Fitting an antibody to a PABC domain

How can a binder cover exposed nonpolar side chains without burying the neighboring charges unpaired? That is the problem posed by this largely helical site on a PABC domain-containing protein from Rhabditina. The structures and binding outcomes here are all predictions, with no measurements behind them.

Target sequence: MEQKQLLGERIYALIDKLYPGHKEAGKITGMMLEIDNSELIMMLQDQDLFRTKVEEASTVLANAGKTA

Starting antibody Fv, the first baseline: VH: QVQLLESGGKLVKPGGSLRLSCAASGFSILVDTMIWIRQAPGKGLEWISYIKPLYGGTIYADSLMGRFTISRDNAKNSLYLQMNSLRTEDTAVYYCARRSVEFKGGIIIFPPLEHWGQGTLVTVSS VL: DIVMTQSPLSLPVTPGEPASISCRSSQSLVIGPGISGLEWYLQKPGQSPQLLIYLASIRESGVPDRFSGSGSGTDFTLKISRVEAEDAGVYYCMQSNFDGRTFGGGTKVEIK

Predicted complex (target, then binder):
Amino acid sequence: MEQKQLLGERIYALIDKLYPGHKEAGKITGMMLEIDNSELIMMLQDQDLFRTKVEEASTVLANAGKTA
Amino acid sequence: QVQLLESGGKLVKPGGSLRLSCAASGFSILVDTMIWIRQAPGKGLEWISYIKPLYGGTIYADSLMGRFTISRDNAKNSLYLQMNSLRTEDTAVYYCARRSVEFKGGIIIFPPLEHWGQGTLVTVSS
Amino acid sequence: DIVMTQSPLSLPVTPGEPASISCRSSQSLVIGPGISGLEWYLQKPGQSPQLLIYLASIRESGVPDRFSGSGSGTDFTLKISRVEAEDAGVYYCMQSNFDGRTFGGGTKVEIK
Repeated sequence: MEQKQLLGERIYALIDKLYPGHKEAGKITGMMLEIDNSELIMMLQDQDLFRTKVEEASTVLANAGKTA
Repeated sequence: QVQLLESGGKLVKPGGSLRLSCAASGFSILVDTMIWIRQAPGKGLEWISYIKPLYGGTIYADSLMGRFTISRDNAKNSLYLQMNSLRTEDTAVYYCARRSVEFKGGIIIFPPLEHWGQGTLVTVSS
Repeated sequence: DIVMTQSPLSLPVTPGEPASISCRSSQSLVIGPGISGLEWYLQKPGQSPQLLIYLASIRESGVPDRFSGSGSGTDFTLKISRVEAEDAGVYYCMQSNFDGRTFGGGTKVEIK
């Protein structure tokens, strides 16, 4: 859990940097934290991969709001 | 309104197979952790399996010994539990539930299991 | 695995009197400063479990204020200030901040 907390801080900060003011940044961070820690560490070192994962999560959330 | 409706529970002989369903409405099962929990008659609550948001990674309780498979159908917004090699000890009411994870105020928040289905009874008996 | 231990197993209570239920975890449930990932559920006879308390001390919407949760780390308490007949059922604690979710064994509250 302590490693997940540190990863959450880093993920959230990077989302905020790359997508300032993203309304769903906290939820996307939570969804991403379910990914294995070794994979999360790799994503934080590869900004293109990170953007892809955030955009996938954001698309899923946007579609969920439309089908609700 | 978030709703979860379990179905498919019935009487099955030992060694048999059964597939349970959980129909979800009011949210997408892709964005939350979906969980199966069971309760044997007169016993406490026992988690069985969950499937993670987005990519669908699965986790199982060790006691199942690989006999159960959790899955989901995103188009039907439904969660499934395939149960094989059923034993009398698997007799229980099976519930589905959802749990989100959020990062809020600088910390991880595990919102609780707010929404439970009514359960579906599986009886494994000769 | 985290072991969640509840006590007592059975708690007969006279209506209008207080009740207290203990839950202890084999490992710390702290997830942030002053925040522990511990939940309390009530299962009334013939019903699905319902959430009462989360993060050790936060009441779920619609839960009467006679229910309160306290504790941090490994030791947690659920209190009912004045038990009513509708409070009968089995109370479960659950840890919510680690992989492999775990419930306590339950505490059956009976109205005398």

Numbering is sequential along each chain. Binder residues are marked heavy or light, and unmarked residues belong to the target.

Problem: Does heavy S100A+E102Y+P111T reduce the binder's predicted hold on the target?

Solution: No, the modelled hold becomes firmer, and this mutant becomes the baseline. In CDR-H3, heavy Y102 rests against K27, which the glutamate only grazed, plausibly because a ring suits lysine's hydrocarbon stem. Heavy 100 and 111 still contribute little contact, and heavy I108 loses a backbone hydrogen bond to Q5. No substitution can be credited alone.

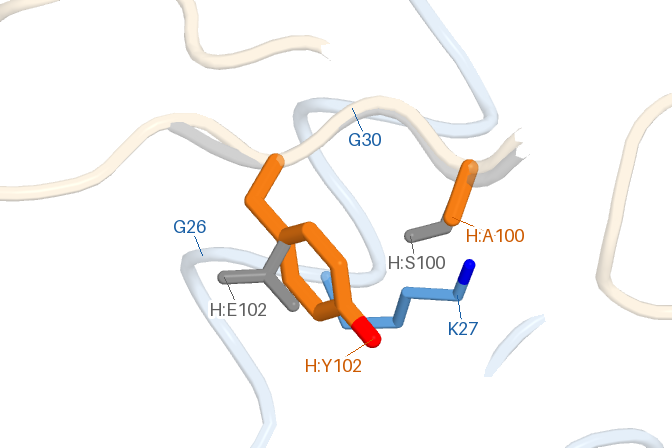
Heavy E102Y+S100A near G26, K27 and G30, with old side chains gray, new ones orange and target residues blue. Dashes in these pictures mark polar contacts in a single prediction; the text follows the consensus of the predictions, so the two can differ.

Problem: Is predicted binding preserved with heavy I108V plus light G100S?

Solution: It is preserved and improved, so both are carried forward. Heavy V108 gives up K4, keeps Q5 and L33, and regains the backbone hydrogen bond to Q5. The smaller side chain may seat CDR-H3 better, though light S100, despite having no steady contact, could contribute.

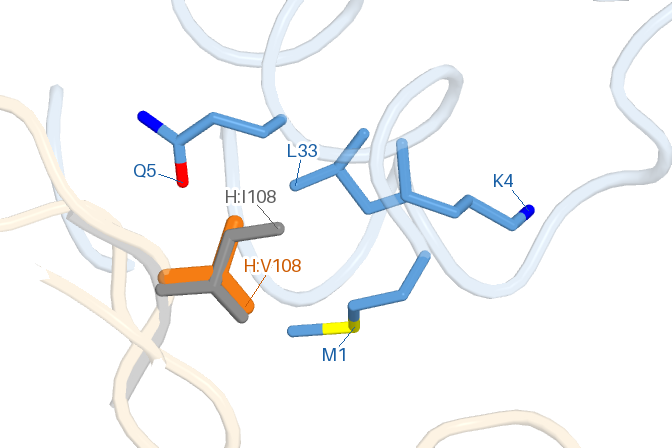
Heavy I108V with M1, K4, Q5 and L33.

Problem: Is the binder predicted to be worse than the baseline after heavy A100L plus light F98Q?

Solution: Yes, far worse in the model. The light F98 ring in CDR-L3 lies against M1, K4, L33 and E34, whereas glutamine makes no lasting contact. Hydrogen bonds from heavy T33 and heavy G106 disappear, and light D99 approaches the like-charged E34. Heavy 100 still only grazes K27, so the missing ring is the likelier cause.

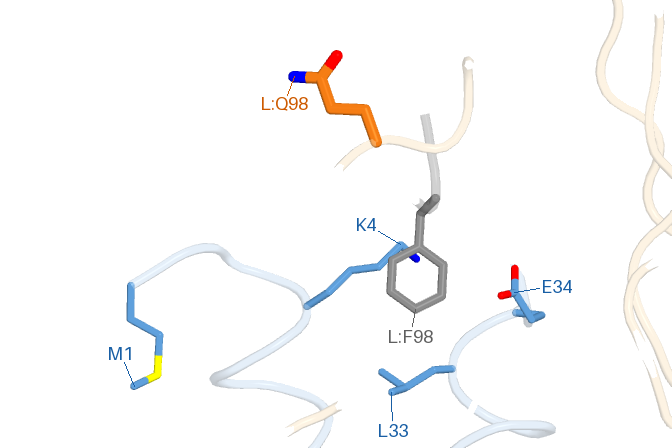
Light F98Q with M1, K4, L33 and E34.

Problem: Summarise the predicted binding consequence of heavy V31D+V108M.

Solution: Computed binding is greatly reduced. In CDR-H1, heavy V31 nestles among K27, M31, V60 and L61. Aspartate keeps the backbone hydrogen bond to K27 but packs only against L61, and its charge probably suits this greasy patch poorly. Heavy M108 reaches M1 and K4 without rescuing the mutant.

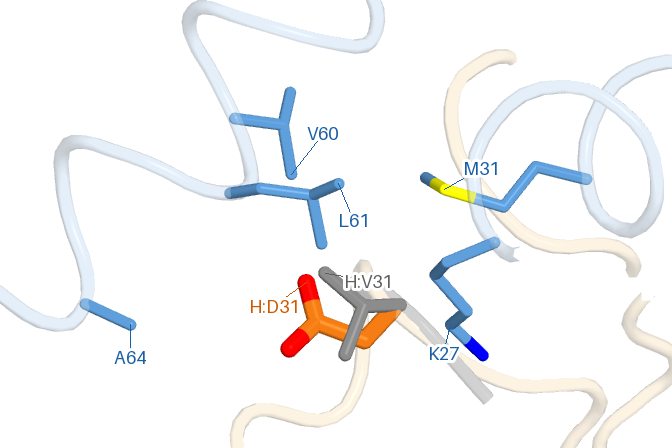
Heavy V31D with K27, M31, V60 and L61.

Problem: Suppose heavy L30I+Y55G+I107V were present. Would the binder be predicted to become poorer?

Solution: No, it is modelled as about equal, and the baseline stays. Glycine in CDR-H2 gives up the tyrosine's contact with I35 and hydrogen bond to E56. Heavy L54 trades V60 for M32 and E56, and heavy V101 gains E34, which may compensate. Heavy 30 still meets V60, and heavy 107 still brushes Q5.

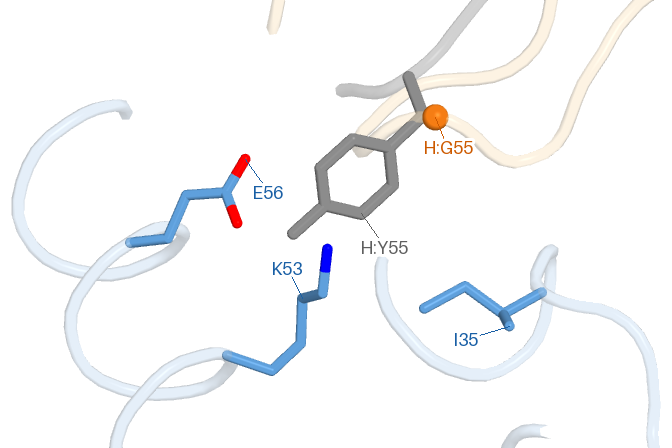
Heavy Y55G with I35, K53 and E56.

Problem: Is heavy S28W+F103K predicted to outperform the baseline?

Solution: No, it underperforms badly in the model. In CDR-H3, heavy F103 covers G8, E9, Y12 and T29. Lysine keeps the backbone hydrogen bond to G26 but loses G8 and E9, suggesting that this surface prefers a flat ring. Heavy W28 spreads beyond A64 to V60, N63 and T67, while heavy Y55 and heavy G106 lose hydrogen bonds.

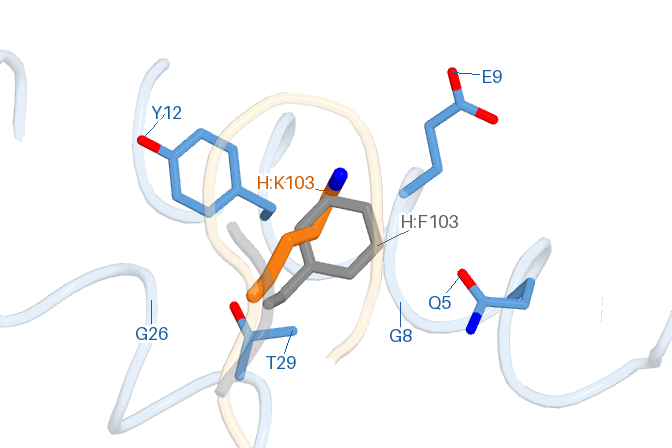
Heavy F103K with G8, E9, Y12, G26 and T29.

Problem: Does heavy L30I+Y55I+Y102S weaken the predicted hold?

Solution: Yes, the computed hold is reduced. Heavy I30 keeps V60, heavy I55 cannot hydrogen-bond to E56, and heavy S102 only skims K27. Since removing heavy Y55 was tolerated earlier, suspicion falls on the lost heavy Y102 ring, although isoleucine may carry its own cost.

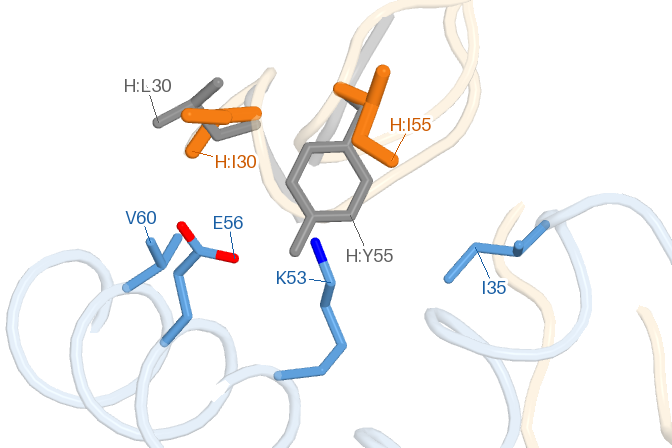
Heavy Y55I+L30I with I35, K53, E56 and V60.

Problem: Is predicted binding preserved in heavy T33V+L54M?

Solution: No, it is reduced in the model. Valine resembles threonine in shape but lacks the hydroxyl, so heavy 33 touches E34 without hydrogen-bonding to it. Heavy M54 keeps M31 and A57 but exchanges V60 for E56. Either change could be responsible.

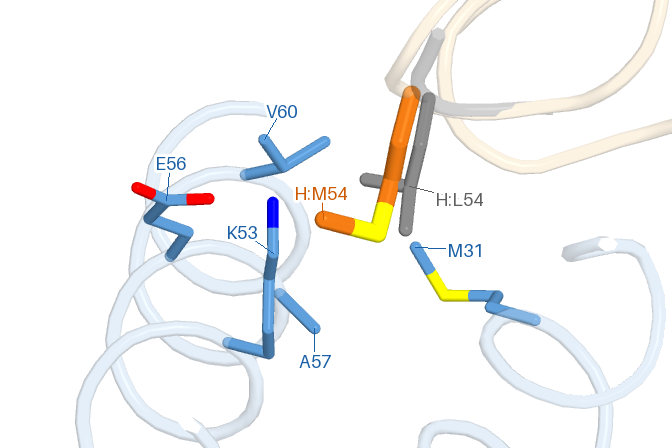
Heavy L54M with M31, E56, A57 and V60.

Problem: Does heavy F27M plus light N97F make a worse predicted binder than the baseline?

Solution: Yes, it is expected to bind worse. Heavy 27 loses a faint touch on A68, while light F97 presses on M1, which asparagine hardly reached. These contacts do not explain the decline.

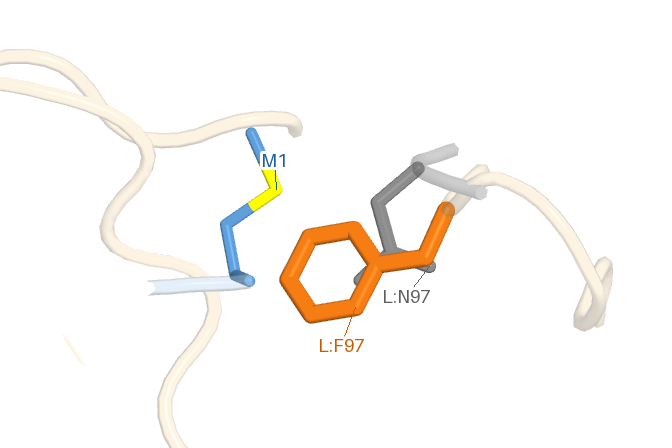
Light N97F with M1.

Problem: Summarise what heavy L54E+Y102K does to predicted binding.

Solution: Modelled binding falls sharply. Heavy L54 sits on nonpolar M31, A57 and V60, whereas glutamate scarcely reaches V60, and neighboring heavy P53 loses M31. Heavy K102 no longer contacts K27, perhaps through charge repulsion. Both positions lose packing, so their costs cannot be separated.

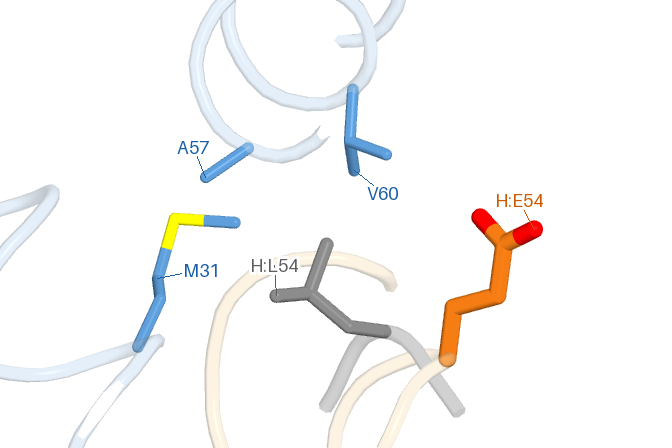
Heavy L54E with M31, A57 and V60.

Problem: Suppose heavy L54F+F103N plus light I31D were present. Would predicted binding be poorer?

Solution: Yes, much poorer in the model. Heavy N103 keeps the backbone bond to G26 but abandons G8, E9 and Y12, again suggesting that the ring matters. Heavy F54 trades A57 for E56, light 31 loses marginal contact with M1 and Q5, and the hydrogen bond from heavy T33 to E34 breaks.

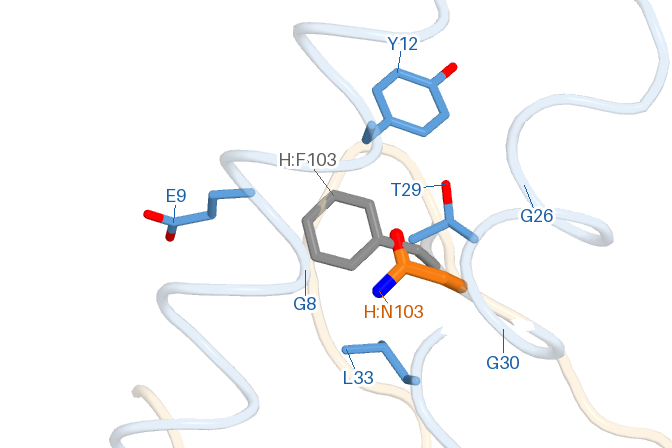
Heavy F103N with G8, E9, Y12, G26 and T29.

Problem: Does heavy G26V+V31L+Y102D outperform the baseline in predicted binding?

Solution: No, it is computed to underperform. Heavy D102 hydrogen-bonds to the K27 backbone, but neither it nor heavy L31 retains the packing against that lysine, a plausible cost. Heavy V26 has no stable contact, heavy S28 leaves A64, and heavy Y55 loses its bond to E56.

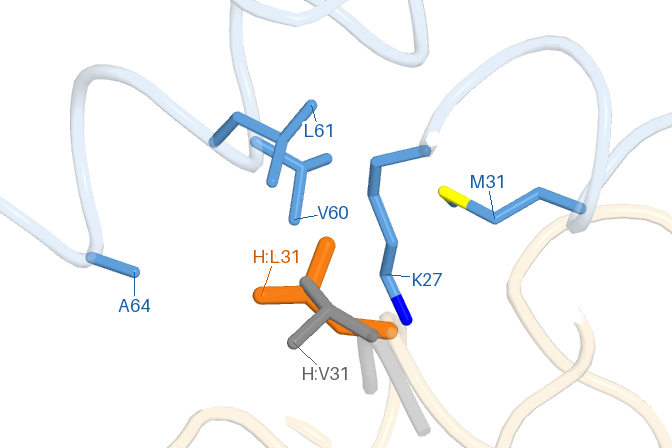
Heavy V31L with K27, M31, V60 and L61.

Problem: Does heavy F110I plus light D99N reduce the predicted hold?

Solution: No, the modelled hold becomes firmer, and this is the new baseline. Heavy I110 in CDR-H3 settles against M1, which phenylalanine no longer reliably touched. Light N99 makes no steady contact, but removing a negative charge near E34 may help. Neither substitution is tested alone.

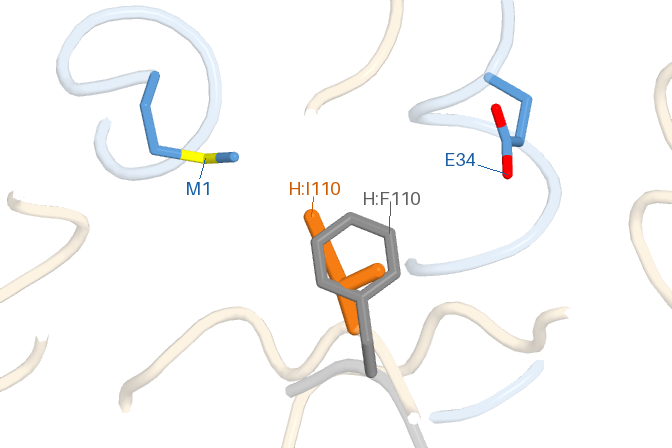
Heavy F110I with M1 and E34.

Problem: Is predicted binding preserved in heavy L30I+I107V?

Solution: Yes, it is essentially preserved in the model, and the baseline stands. Heavy 30 still rests on V60 and heavy 107 still brushes Q5, as fits conservative nonpolar swaps.

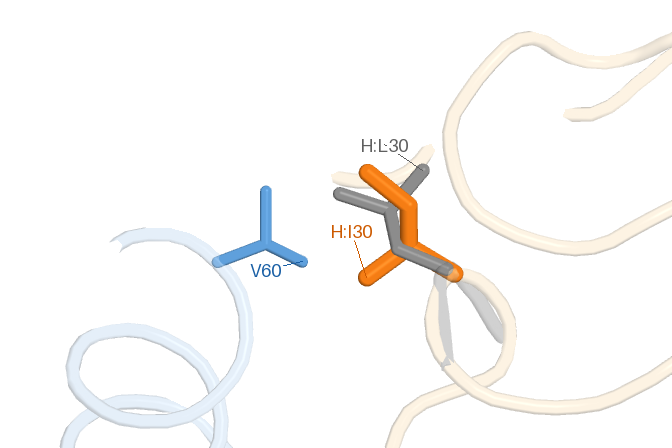
Heavy L30I with V60.

Problem: Is the binder predicted to be worse after heavy S28Y+V31F?

Solution: Yes, it is expected to bind worse. Heavy Y28 adds a hydrogen bond to the A64 backbone, and heavy F31 gains V60 and A64. However, heavy 31 stops packing against K27, and heavy Y55 switches its hydrogen bond from E56 to the K53 backbone. The extra bulk may shift the fit.

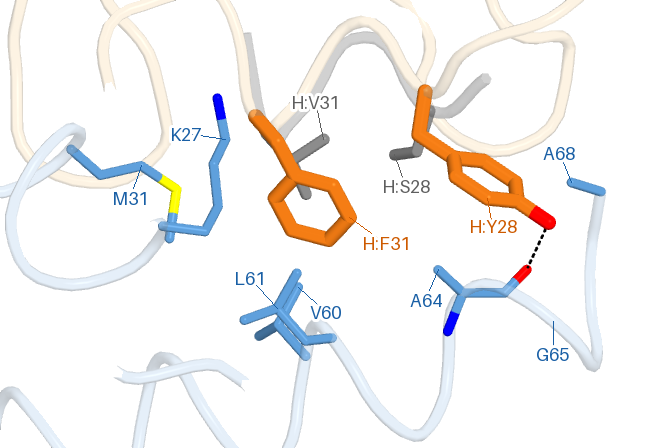
Heavy V31F+S28Y with K27, M31, V60, L61 and A64.

Problem: Summarise the predicted effect of heavy I29L+I107V on binding.

Solution: Computed binding is essentially unaltered, so neither is kept. Heavy 29 stays off the target and heavy 107 remains peripheral to Q5. Heavy F103 gains packing on G26 without evident benefit.

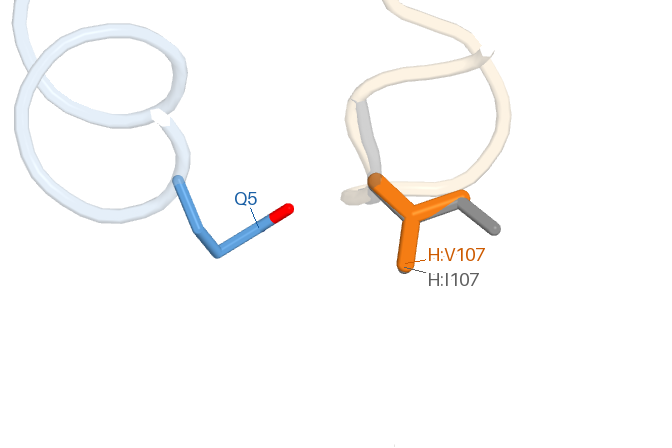
Heavy I107V with Q5.

Problem: Suppose heavy L30I+I107V plus light N97T were present. Would the predicted binder be poorer?

Solution: Yes, far poorer in the model. The heavy pair was neutral on this same baseline, which implicates light N97T. Threonine gains contact with M1, but adjacent light F98 loses K4, L33 and E34. Asparagine may help shape CDR-L3, which would also fit the decline seen in the light N97F mutant.

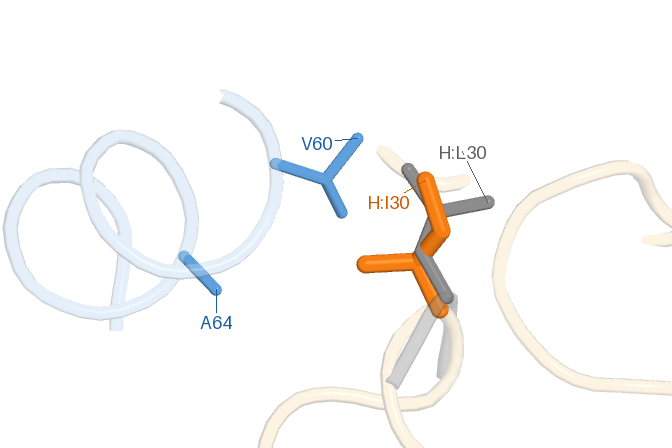
Heavy L30I with V60 and A64.

The best design carries heavy S100A+E102Y+I108V+F110I+P111T and light D99N+G100S. It is predicted to bind far better than the start, with a confidently modelled interface.

Final sequence: VH: QVQLLESGGKLVKPGGSLRLSCAASGFSILVDTMIWIRQAPGKGLEWISYIKPLYGGTIYADSLMGRFTISRDNAKNSLYLQMNSLRTEDTAVYYCARRAVYFKGGIVIITPLEHWGQGTLVTVSS VL: DIVMTQSPLSLPVTPGEPASISCRSSQSLVIGPGISGLEWYLQKPGQSPQLLIYLASIRESGVPDRFSGSGSGTDFTLKISRVEAEDAGVYYCMQSNFNSRTFGGGTKVEIK

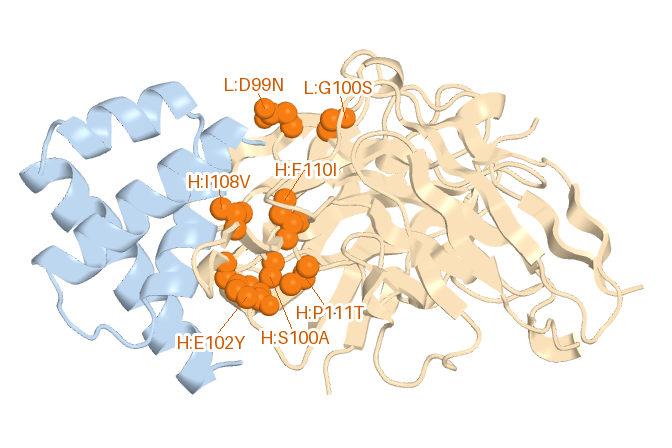
The final complex, with the target pale blue, the binder pale orange and side chains that differ from the start as orange spheres.

The predictions favor aromatic rings at heavy 103 over G8, E9 and Y12, at heavy 102 against K27, and at light 98 across M1, K4, L33 and E34. They favor modest aliphatic side chains elsewhere: heavy V31 and heavy L54 on the patch around M31, heavy V108 at Q5 and L33, and heavy I110 at M1. Polar partners complete the modelled interface, with heavy D32 pairing with K27, heavy T33 with E34 and heavy K52 with D36, alongside CDR-H3 backbone bonds to Q5 and G26.

Heavy 29, 30 and 107 appear to accept conservative swaps. Although most evidence comes from combined substitutions, the predictions argue against charges at heavy 31 or 54, extra bulk at heavy 28 or 31, removing those rings, and replacing light N97, even when the change adds contact.